A patch of alanines, leucines and a proline, interspersed with polar and charged residues, poses an awkward problem: a binder must cover small nonpolar groups without stranding their polar neighbors away from water. This patch belonged to a xylose isomerase-like TIM barrel domain-containing protein from Alphaproteobacteria. All structures and binding effects here were computed, and experiments might show otherwise.

Target sequence: MISVSHMTALNAEPERMVDAAARGGFEGVGLRIFPPRHAPDQYPVTGDWPRIRSLRARAEDQGIRIFEAESFGIGADFKRDDFARALEAAAALNAGVIVSAGIDDDLGRLAENYGWLAEASASHGIRMAMEFMPYRGMKTLAAALSVHAKVNHPNARLLIDAVHLSRSGAGIADLVAMPDRSIIGHFHICDAPAAIPETEAEKMVESREARLYPGQGGLPLRDMLALLPKDCSVSLEAPHRDQQDWSVEDRIAAAGQVTLDFLRTTDLAAQ

Starting 69-residue minibinder: SEEELQKKFLKYYKKIVKLLREGKPKEALKILEEAIKDPDMDEDFKRLFRKVKKLAEKMVKEQEEDEDS

Backbone model:
């Protein structure tokens, strides 16, 4: 499954993002259906059943899947009822994975809440993917492994984002040192310069606004891809710094061309 | 506390991964056995260290096979 995450063109309404993803040649699309507190208008899909049914039909009519559901991040303000309603929307959209950033600084509490979410997601047939990033509570691959061990649930998989892996101080050797890479369930492919920003604030701005498409930067993406389990889904998450004034359609078309060619040539090189 | 258990895990894990990166799985095994035997180590973290131990043992075996080839 090769999809494009909503963050790649977050200003796109869900319907527009579905159309753009299909024309961009992606097999799936990610939609933000569970908006964060700071942007509650992006996008109120959860609870809008006519819109949910229409979005699913729109994707199916174009031969793509709304595969990735965003933003199931767990913070200190976690409420089961809110996540349960968002999971119902994700299930009705036919999502295959939820993206769940580890926001809570209390990793014990985070692991408890991931345990509940893993089971609730599994009851809908949806994979849970736990995401670490250097400016949130779950900051590193090592921390994510410790949380995964505490959760101890077969539906608790890891999300590896190529930029977050690099900016948290990890690399290929850290992936090789994982005792069980089969726990990786979702990969956010993206690129960035080899030089790592110094501060958490710079890393946050880079990740939200200034990514590159695969092959345009200096990250070892082909080596990362080679270490993924066969059942790992891949999604492009690359809000491109140089395309902010482009139309959604032009951004996703360029994203698709570059990303799918990169993945195709990676498969040919592995042969 | 959970925070103290987390810090203890990370201290061991960082040492182990550094040794594996340096191609020193035998040295990593010594640290892994120390972590697994530590009575203050969280049992979930011991379970993870046992998996890392199997990986390190495989690396030792592969190094011995390459040296014998």
């Amino acid at each position: 499954m090769i999809s494009v995450s909503h963050m790649t063109a977050l200003n796109a309404e869900p319907e527009r993002m579905v159309d753009a993803a299909a024309r961009g040649g992606f097999e799936g699309v990610g939609l933000r259906i569970f908006p964060p507190r700071h942007a509650p208008d992006q996008y109120p899909v959860t609870g809008d059943w006519p819109r949910i049914r229409s979005l699913r039909a729109r994707a199916e009519d174009q031969g793509i899947r709304i595969f990735e559901a965003e933003s199931f991040g767990i913070g200190a303000d976690f409420k089961r009822d809110d996540f349960a309603r968002a999971l119902e929307a994700a299930a009705a959209l036919n999502a295959g994975v939820i993206v769940s950033a580890g926001i809570d600084d209390d990793l014990g509490r985070l692991a408890e809440n991931y345990g509940w979410l893993a089971e609730a997601s599994a009851s809908h047939g949806i994979r849970m993917a736990m995401e670490f990033m250097p400016y949130r509570g779950m900051k590193t691959l090592a921390a994510a492994l410790s949380v995964h061990a505490k959760v101890n649930h077969p539906n608790a998989r890891l999300l590896i984002d190529a930029v977050h892996l690099s900016r948290s101080g990890a690399g290929i050797a850290d992936l090789v040192a994982m005792p069980d890479r089969s726990i990786i369930g979702h990969f956010h492919i993206c690129d960035a310069p080899a030089a790592i920003p110094e501060t958490e604030a710079e890393k946050m701005v880079e990740s939200r606004e200034a990514r590159l498409y695969p092959g345009q930067g200096g990250l070892p993406l082909r080596d990362m891809l080679a270490l993924l389990p066969k059942d790992c889904s891949v999604s492009l998450e690359a809000p491109h710094r140089d395309q902010q004034d482009w139309s959604v359609e032009d951004r996703i078309a360029a994203a698709g061309q570059v990303t799918l060619d990169f993945l195709r040539t990676t498969d040919l090189a592995a042969q | 506390s959970e925070e103290e258990l987390q810090k203890k895990f990370l201290k061991y894990y960082k040492k182990i991964v550094k040794l594996l990166r340096e191609g020193k799985p035998k040295e990593a095994l010594k640290i892994l056995e120390e972590a697994i035997k530590d009575p203050d180590m969280d049992e979930d973290f011991k379970r993870l260290f046992r998996k890392v131990k199997k990986l390190a043992e495989k690396m030792v075996k592969e190094q011995e096979e390459d040296e014998d080839s």

The binder laid helices 1 and 3 against the site. A script chose its mutations, and each trial was compared with the working design, meaning the best one so far.

Trial 1 changed binder Asp44 to Gln and Leu48 to Phe, both in helix 3. Asp44 had touched target Ala149 and formed a salt bridge with Lys150, while Leu48 had rested on target Leu145. The modelled interface deteriorated sharply. No reliable binding arrangement emerged, possibly because a charge pair was lost or the ring was too bulky.

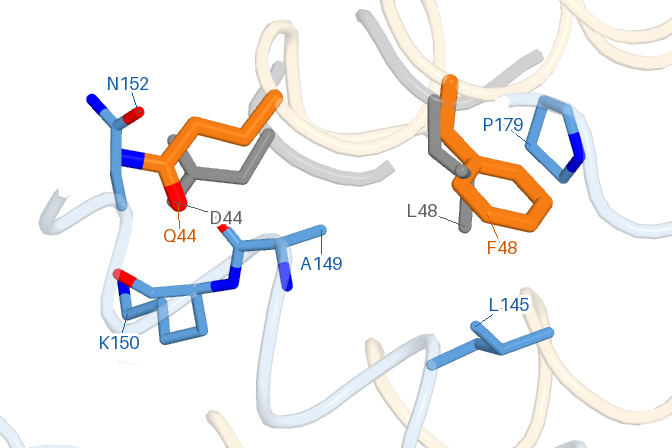
Asp44 to Gln and Leu48 to Phe near target Leu145 and Lys150, with old side chains gray, new ones orange and target residues blue. Here and below, any dashes link polar atoms that lie close in one sampled model; the text follows the consensus of the predictions, so the two can differ.

Trial 2 combined Gln6 to Tyr in helix 1 with Asp44 to Thr. Gln6 had touched target Leu107 and hydrogen-bonded to Ser146; Asp44 had paired with Lys150. The calculation strongly disfavored this. Tyr6 lay against target Leu107, Ala143 and Ser146, and Thr44 against Ala149 and Lys150, but both polar links vanished. Binder Leu10, Val17 and Arg47 also lost contacts, suggesting a shifted fit.

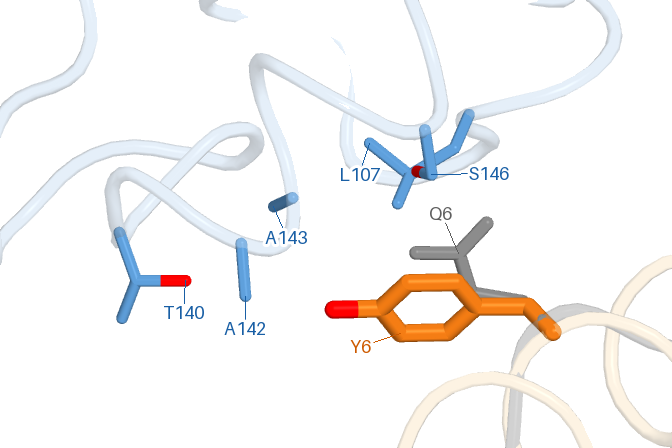
Gln6 to Tyr near target Leu107, Ala143 and Ser146.

Trial 3 changed Tyr13 to Trp and Arg47 to Val. Tyr13, in helix 1, had covered target Ala142 and Leu145, and Arg47 had hydrogen-bonded to the target's Ala149 backbone. The modelled interface deteriorated greatly, leaving the binder's placement uncertain. Tryptophan may have been too large, and valine's side chain cannot donate a hydrogen bond.

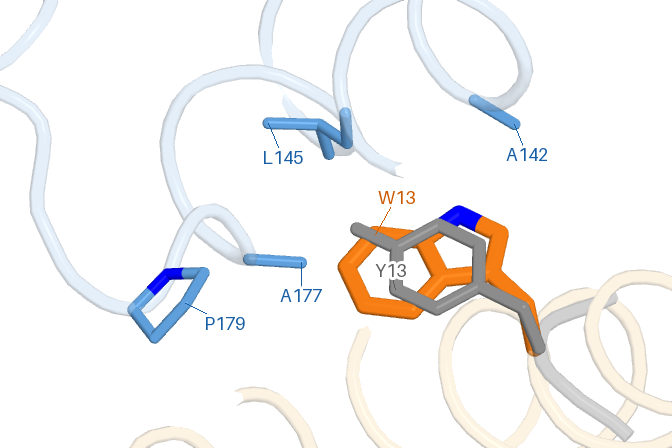
Tyr13 to Trp near target Ala142 and Leu145.

In trial 4, Arg47 to Thr and Leu48 to Asn replaced the partners of target Ala149 and Leu145. The pair was heavily disfavored by the calculation, with no dependable docking. Threonine probably lacked arginine's reach, and a polar amide may have suited Leu145 poorly.

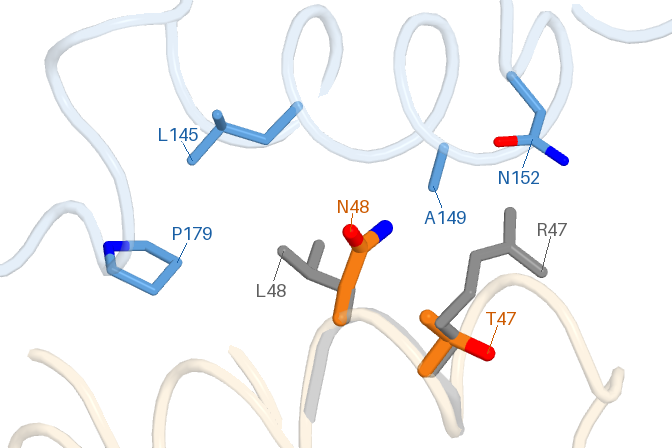
Arg47 to Thr and Leu48 to Asn, overlaid on the earlier pose near target Leu145 and Ala149.

Trial 5 changed Lys14 to Pro and Arg21 to Gln in helix 1. Lys14 had no lasting target contact, whereas Arg21 had touched target Ala173. A large deterioration of the modelled interface followed. Yet Gln21 kept that contact and hydrogen-bonded to target Asp174, and binder Asp42 gained packing against Lys150. The contacts did not explain the loss; proline may have disrupted the helix.

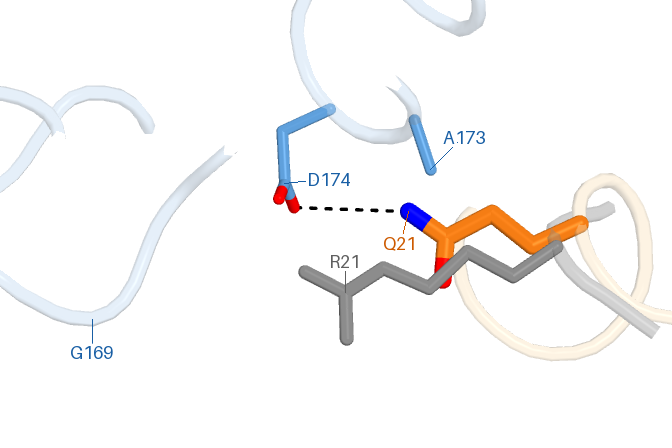
Arg21 to Gln near target Ala173 and Asp174.

Trial 6 paired Arg21 to Ser with Leu55 to Glu, replacing residues that had met target Ala173 and Ala177, respectively. The calculation strongly disfavored the variant and could not place it reliably. Serine's short reach or the cost of burying a carboxylate against alanine could have been responsible.

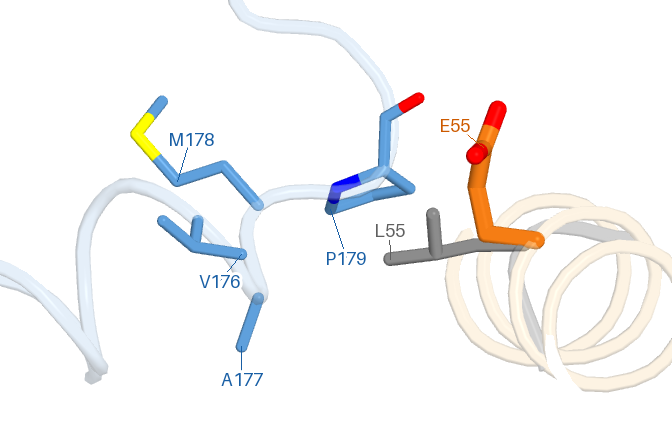
Leu55 to Glu, overlaid on the earlier pose near target Val176 and Ala177.

Trial 7 changed Phe45 to Tyr and Met59 to Phe in helix 3. Phe45 had lain against target Ser146 and Lys150, while Met59 had no regular target partner. The modelled interface improved, and both mutations entered the working design. Tyr45 preserved the ring's contacts and Phe59 grazed target Val176. The hydroxyl may have suited its polar surroundings, or the new ring may have added nonpolar coverage; neither was tested alone.

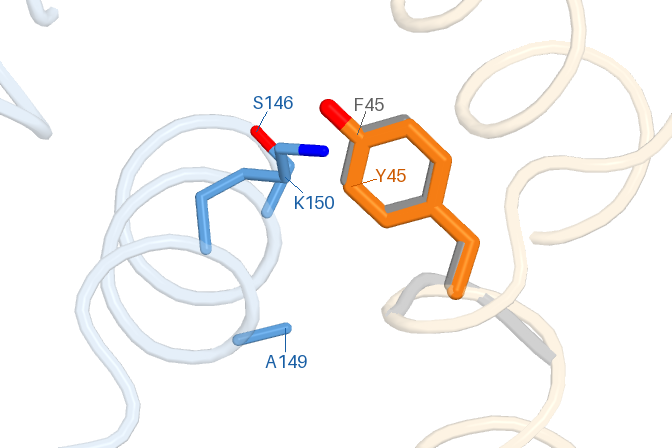
Phe45 to Tyr near target Ser146, Ala149 and Lys150.

Trial 8 changed Tyr45 to His, against target Ser146 and Lys150, and Val52 to Asp, against target Pro179. The modelled interface deteriorated severely, and no credible pose remained. Histidine offered less packing surface, and aspartate may have been costly to strip of water beside proline.

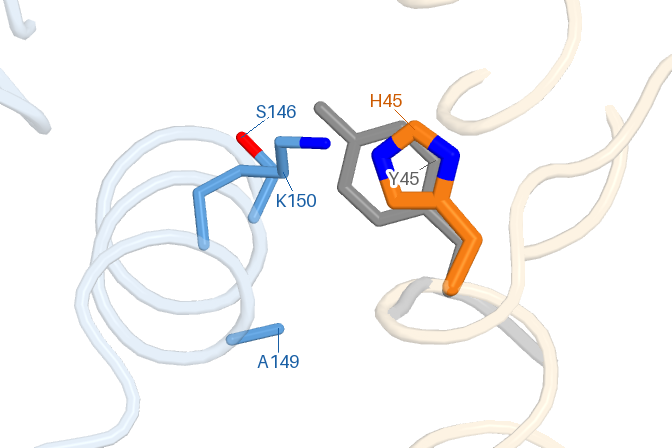
Tyr45 to His, overlaid on the earlier pose near target Ser146 and Lys150.

In trial 9, Phe9 to Ser and Leu10 to Tyr altered the helix 1 residues covering target Ser146 and Ala142. These were strongly disfavored by the calculation, and docking became uncertain. Removing one ring and adding another next door plausibly spoiled the match in shape.

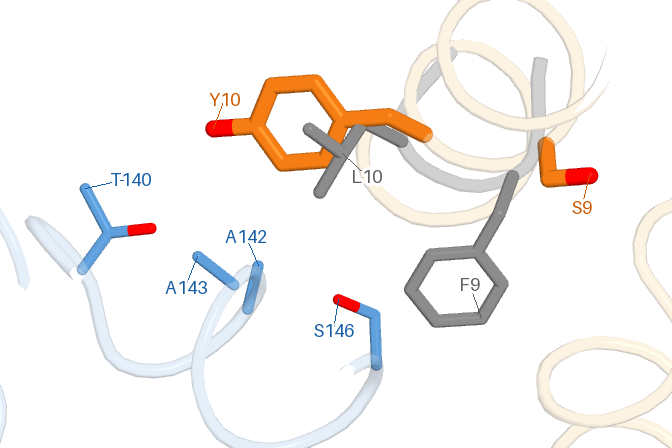
Phe9 to Ser and Leu10 to Tyr, overlaid on the earlier pose near target Ala142 and Ser146.

Trial 10 combined Glu2 to Val with Leu48 to Asn. Glu2 had only brushed target Gly108, while Leu48 had contacted Leu145 and Ala149. The modelled interface deteriorated steeply, with no trustworthy placement. Together with trial 4, this suggested a need for nonpolar packing at position 48, although neither trial isolated it.

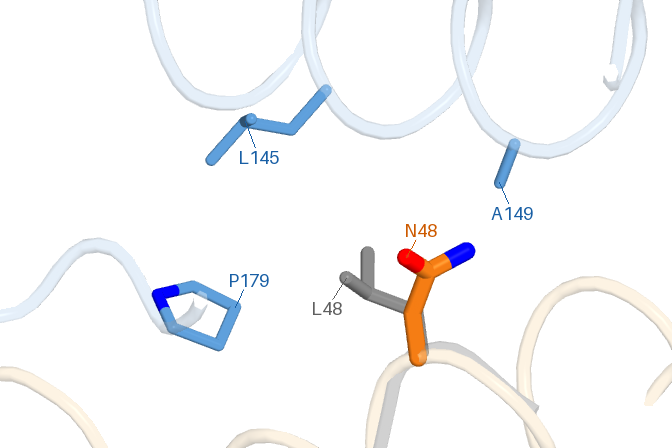
Leu48 to Asn, overlaid on the earlier pose near target Leu145 and Ala149.

Trial 11 changed Tyr13 to Phe and Arg21 to Tyr. Tyr13 had covered target Ala142 and Leu145; Arg21 had touched Ala173 and by now formed a salt bridge with target Asp174. The calculation heavily disfavored the pair and found no convincing pose. Losing the positive charge, the hydroxyl at position 13, or both may have mattered.

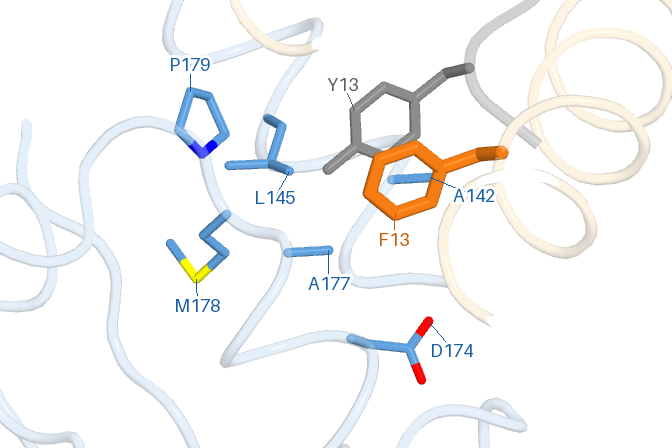
Tyr13 to Phe near target Ala142, Leu145 and Asp174.

Trial 12 changed Arg21 to Lys, facing target Ala173 and Asp174, and Val60 to Ala, which had no persistent target contact in helix 3. The calculation favored this, and both mutations were carried forward. Lys21 kept the Ala173 contact and the salt bridge while also packing against Asp174. A shorter cation may have fitted better, though Ala60 could have contributed.

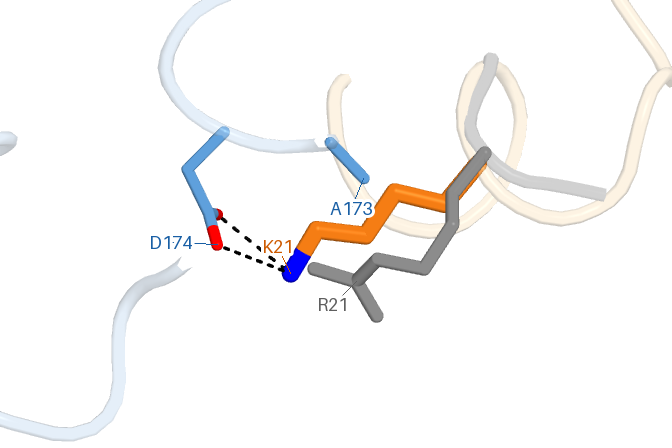
Arg21 to Lys near target Ala173 and Asp174.

Trial 13 changed Val52 to Gln and Lys58 to Arg in helix 3. Val52 had rested on target Pro179; Lys58 had no stable target partner. The modelled interface improved, making this the working design. Gln52 retained the proline contact and hydrogen-bonded to the target's Ala177 backbone, while Arg58 remained unengaged. Elsewhere, binder Tyr13 reached Pro179, Asp44 packed against Ala149 and Arg47 hydrogen-bonded to target Asn152, though Leu48 lost Ala149. Unlike the aspartate of trial 8, a longer, neutral amide could apparently both pack and bond here, but its effect was not separated from Arg58's.

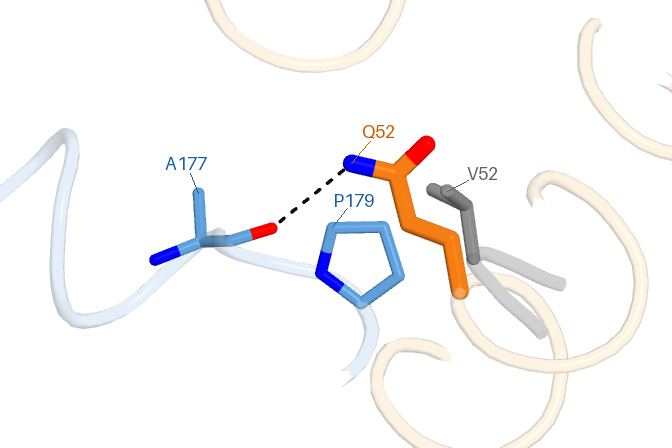
Val52 to Gln near target Ala177 and Pro179.

Trial 14 combined Tyr13 to Phe with Asp44 to Gln. Tyr13 had spanned target Ala142, Leu145 and Pro179, while Asp44 had touched Ala149 and paired with Lys150. The modelled interface deteriorated drastically and the pose became unreliable. Every replacement of Asp44 had now accompanied a large loss, pointing to its salt bridge, although the missing hydroxyl remained a suspect too.

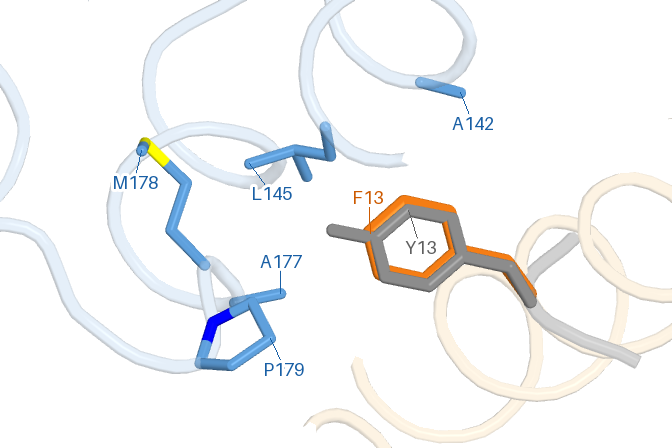
Tyr13 to Phe near target Ala142, Leu145 and Pro179.

Trial 15 changed Val17 to Lys and Lys51 to Tyr. Val17 had touched target Ala177, and Lys51 had lain across Pro179 and paired with target Asp180. Strongly disfavored by the calculation, the variant had no well-defined placement. It probably suffered from adding a charge at a nonpolar contact, removing one from a salt bridge, or both.

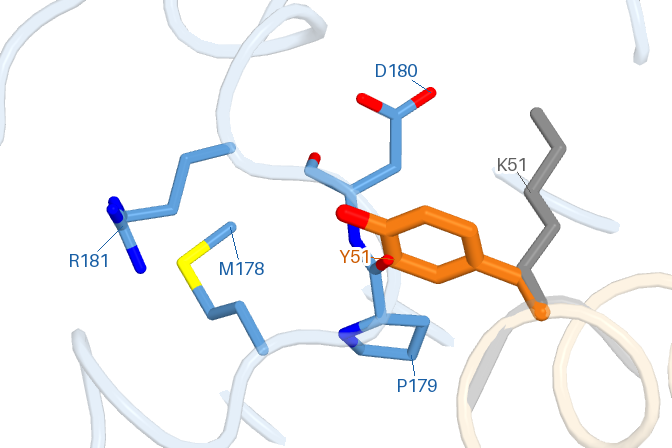
Lys51 to Tyr, overlaid on the earlier pose near target Pro179 and Asp180.

Trial 16 changed Gln6 to Thr and Asp66 to Glu. Gln6 had hydrogen-bonded to target Ser146; Asp66, late in helix 3, had no consistent target contact. The modelled interface was essentially unchanged, and the working design stayed. Thr6 only skimmed target Leu107 and Ser146, and Glu66 found no partner, suggesting that the hydrogen bond was dispensable.

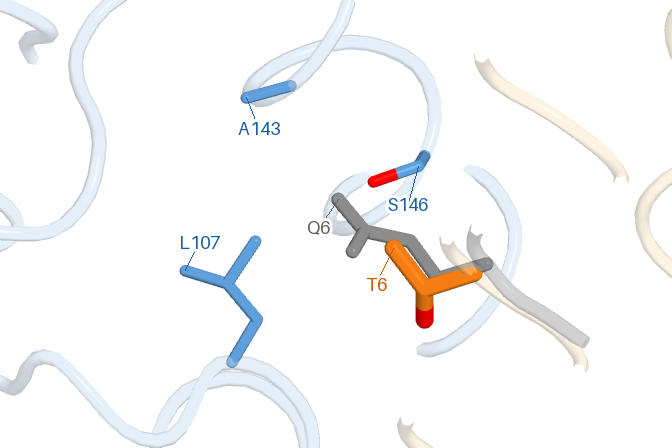
Gln6 to Thr near target Leu107 and Ser146.

Trial 17 paired Gln6 to Thr, again replacing the partner of target Ser146, with Lys14 to Asn at a position lacking steady contact. The calculation was about indifferent, so neither was kept. Thr6 made the same faint contacts and Asn14 brushed target Ala142, apparently too lightly to matter.

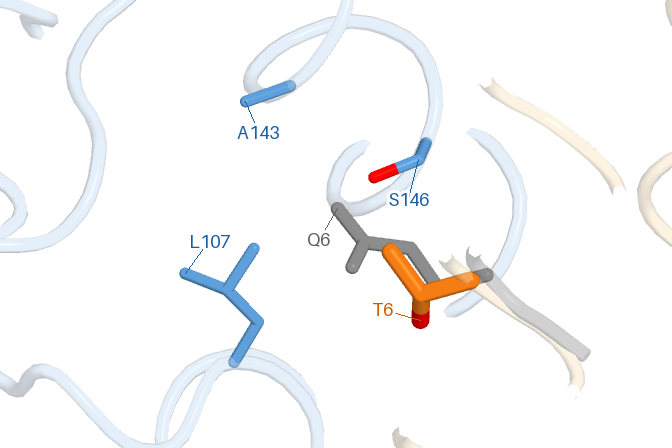
Gln6 to Thr near target Leu107, Ala143 and Ser146.

The best design overall came from trial 13, carrying Arg21 to Lys, Phe45 to Tyr, Val52 to Gln, Lys58 to Arg, Met59 to Phe and Val60 to Ala. The calculation strongly favored it over the start and predicted its interface with confidence.

Final sequence: SEEELQKKFLKYYKKIVKLLKEGKPKEALKILEEAIKDPDMDEDYKRLFRKQKKLAERFAKEQEEDEDS

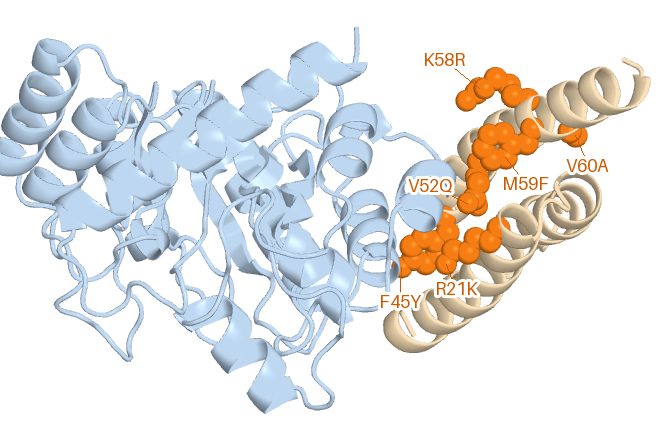
The final complex, with the target pale blue, the binder pale orange and side chains differing from the start as orange spheres.

The predictions favored a largely nonpolar center: binder Phe9, Leu10, Tyr13 and Leu48 over target Ala142, Leu145, Ser146 and Pro179, with binder Val17 and Leu55 on Ala177 and Phe59 on Val176. Around it they favored complementary charges, with binder Asp42 and Asp44 facing target Lys150, Lys21 facing Asp174 and Lys51 facing Asp180. The preferred design also had tyrosine at position 45 and long hydrogen-bond donors at 47 and 52 to reach the target backbone, while position 6 tolerated threonine. Since mutations came in pairs, the warnings remain inferences: avoid breaking salt bridges, putting charges at 17, 52 or 55, replacing Tyr13 or Leu48 even conservatively, or placing proline within helix 1.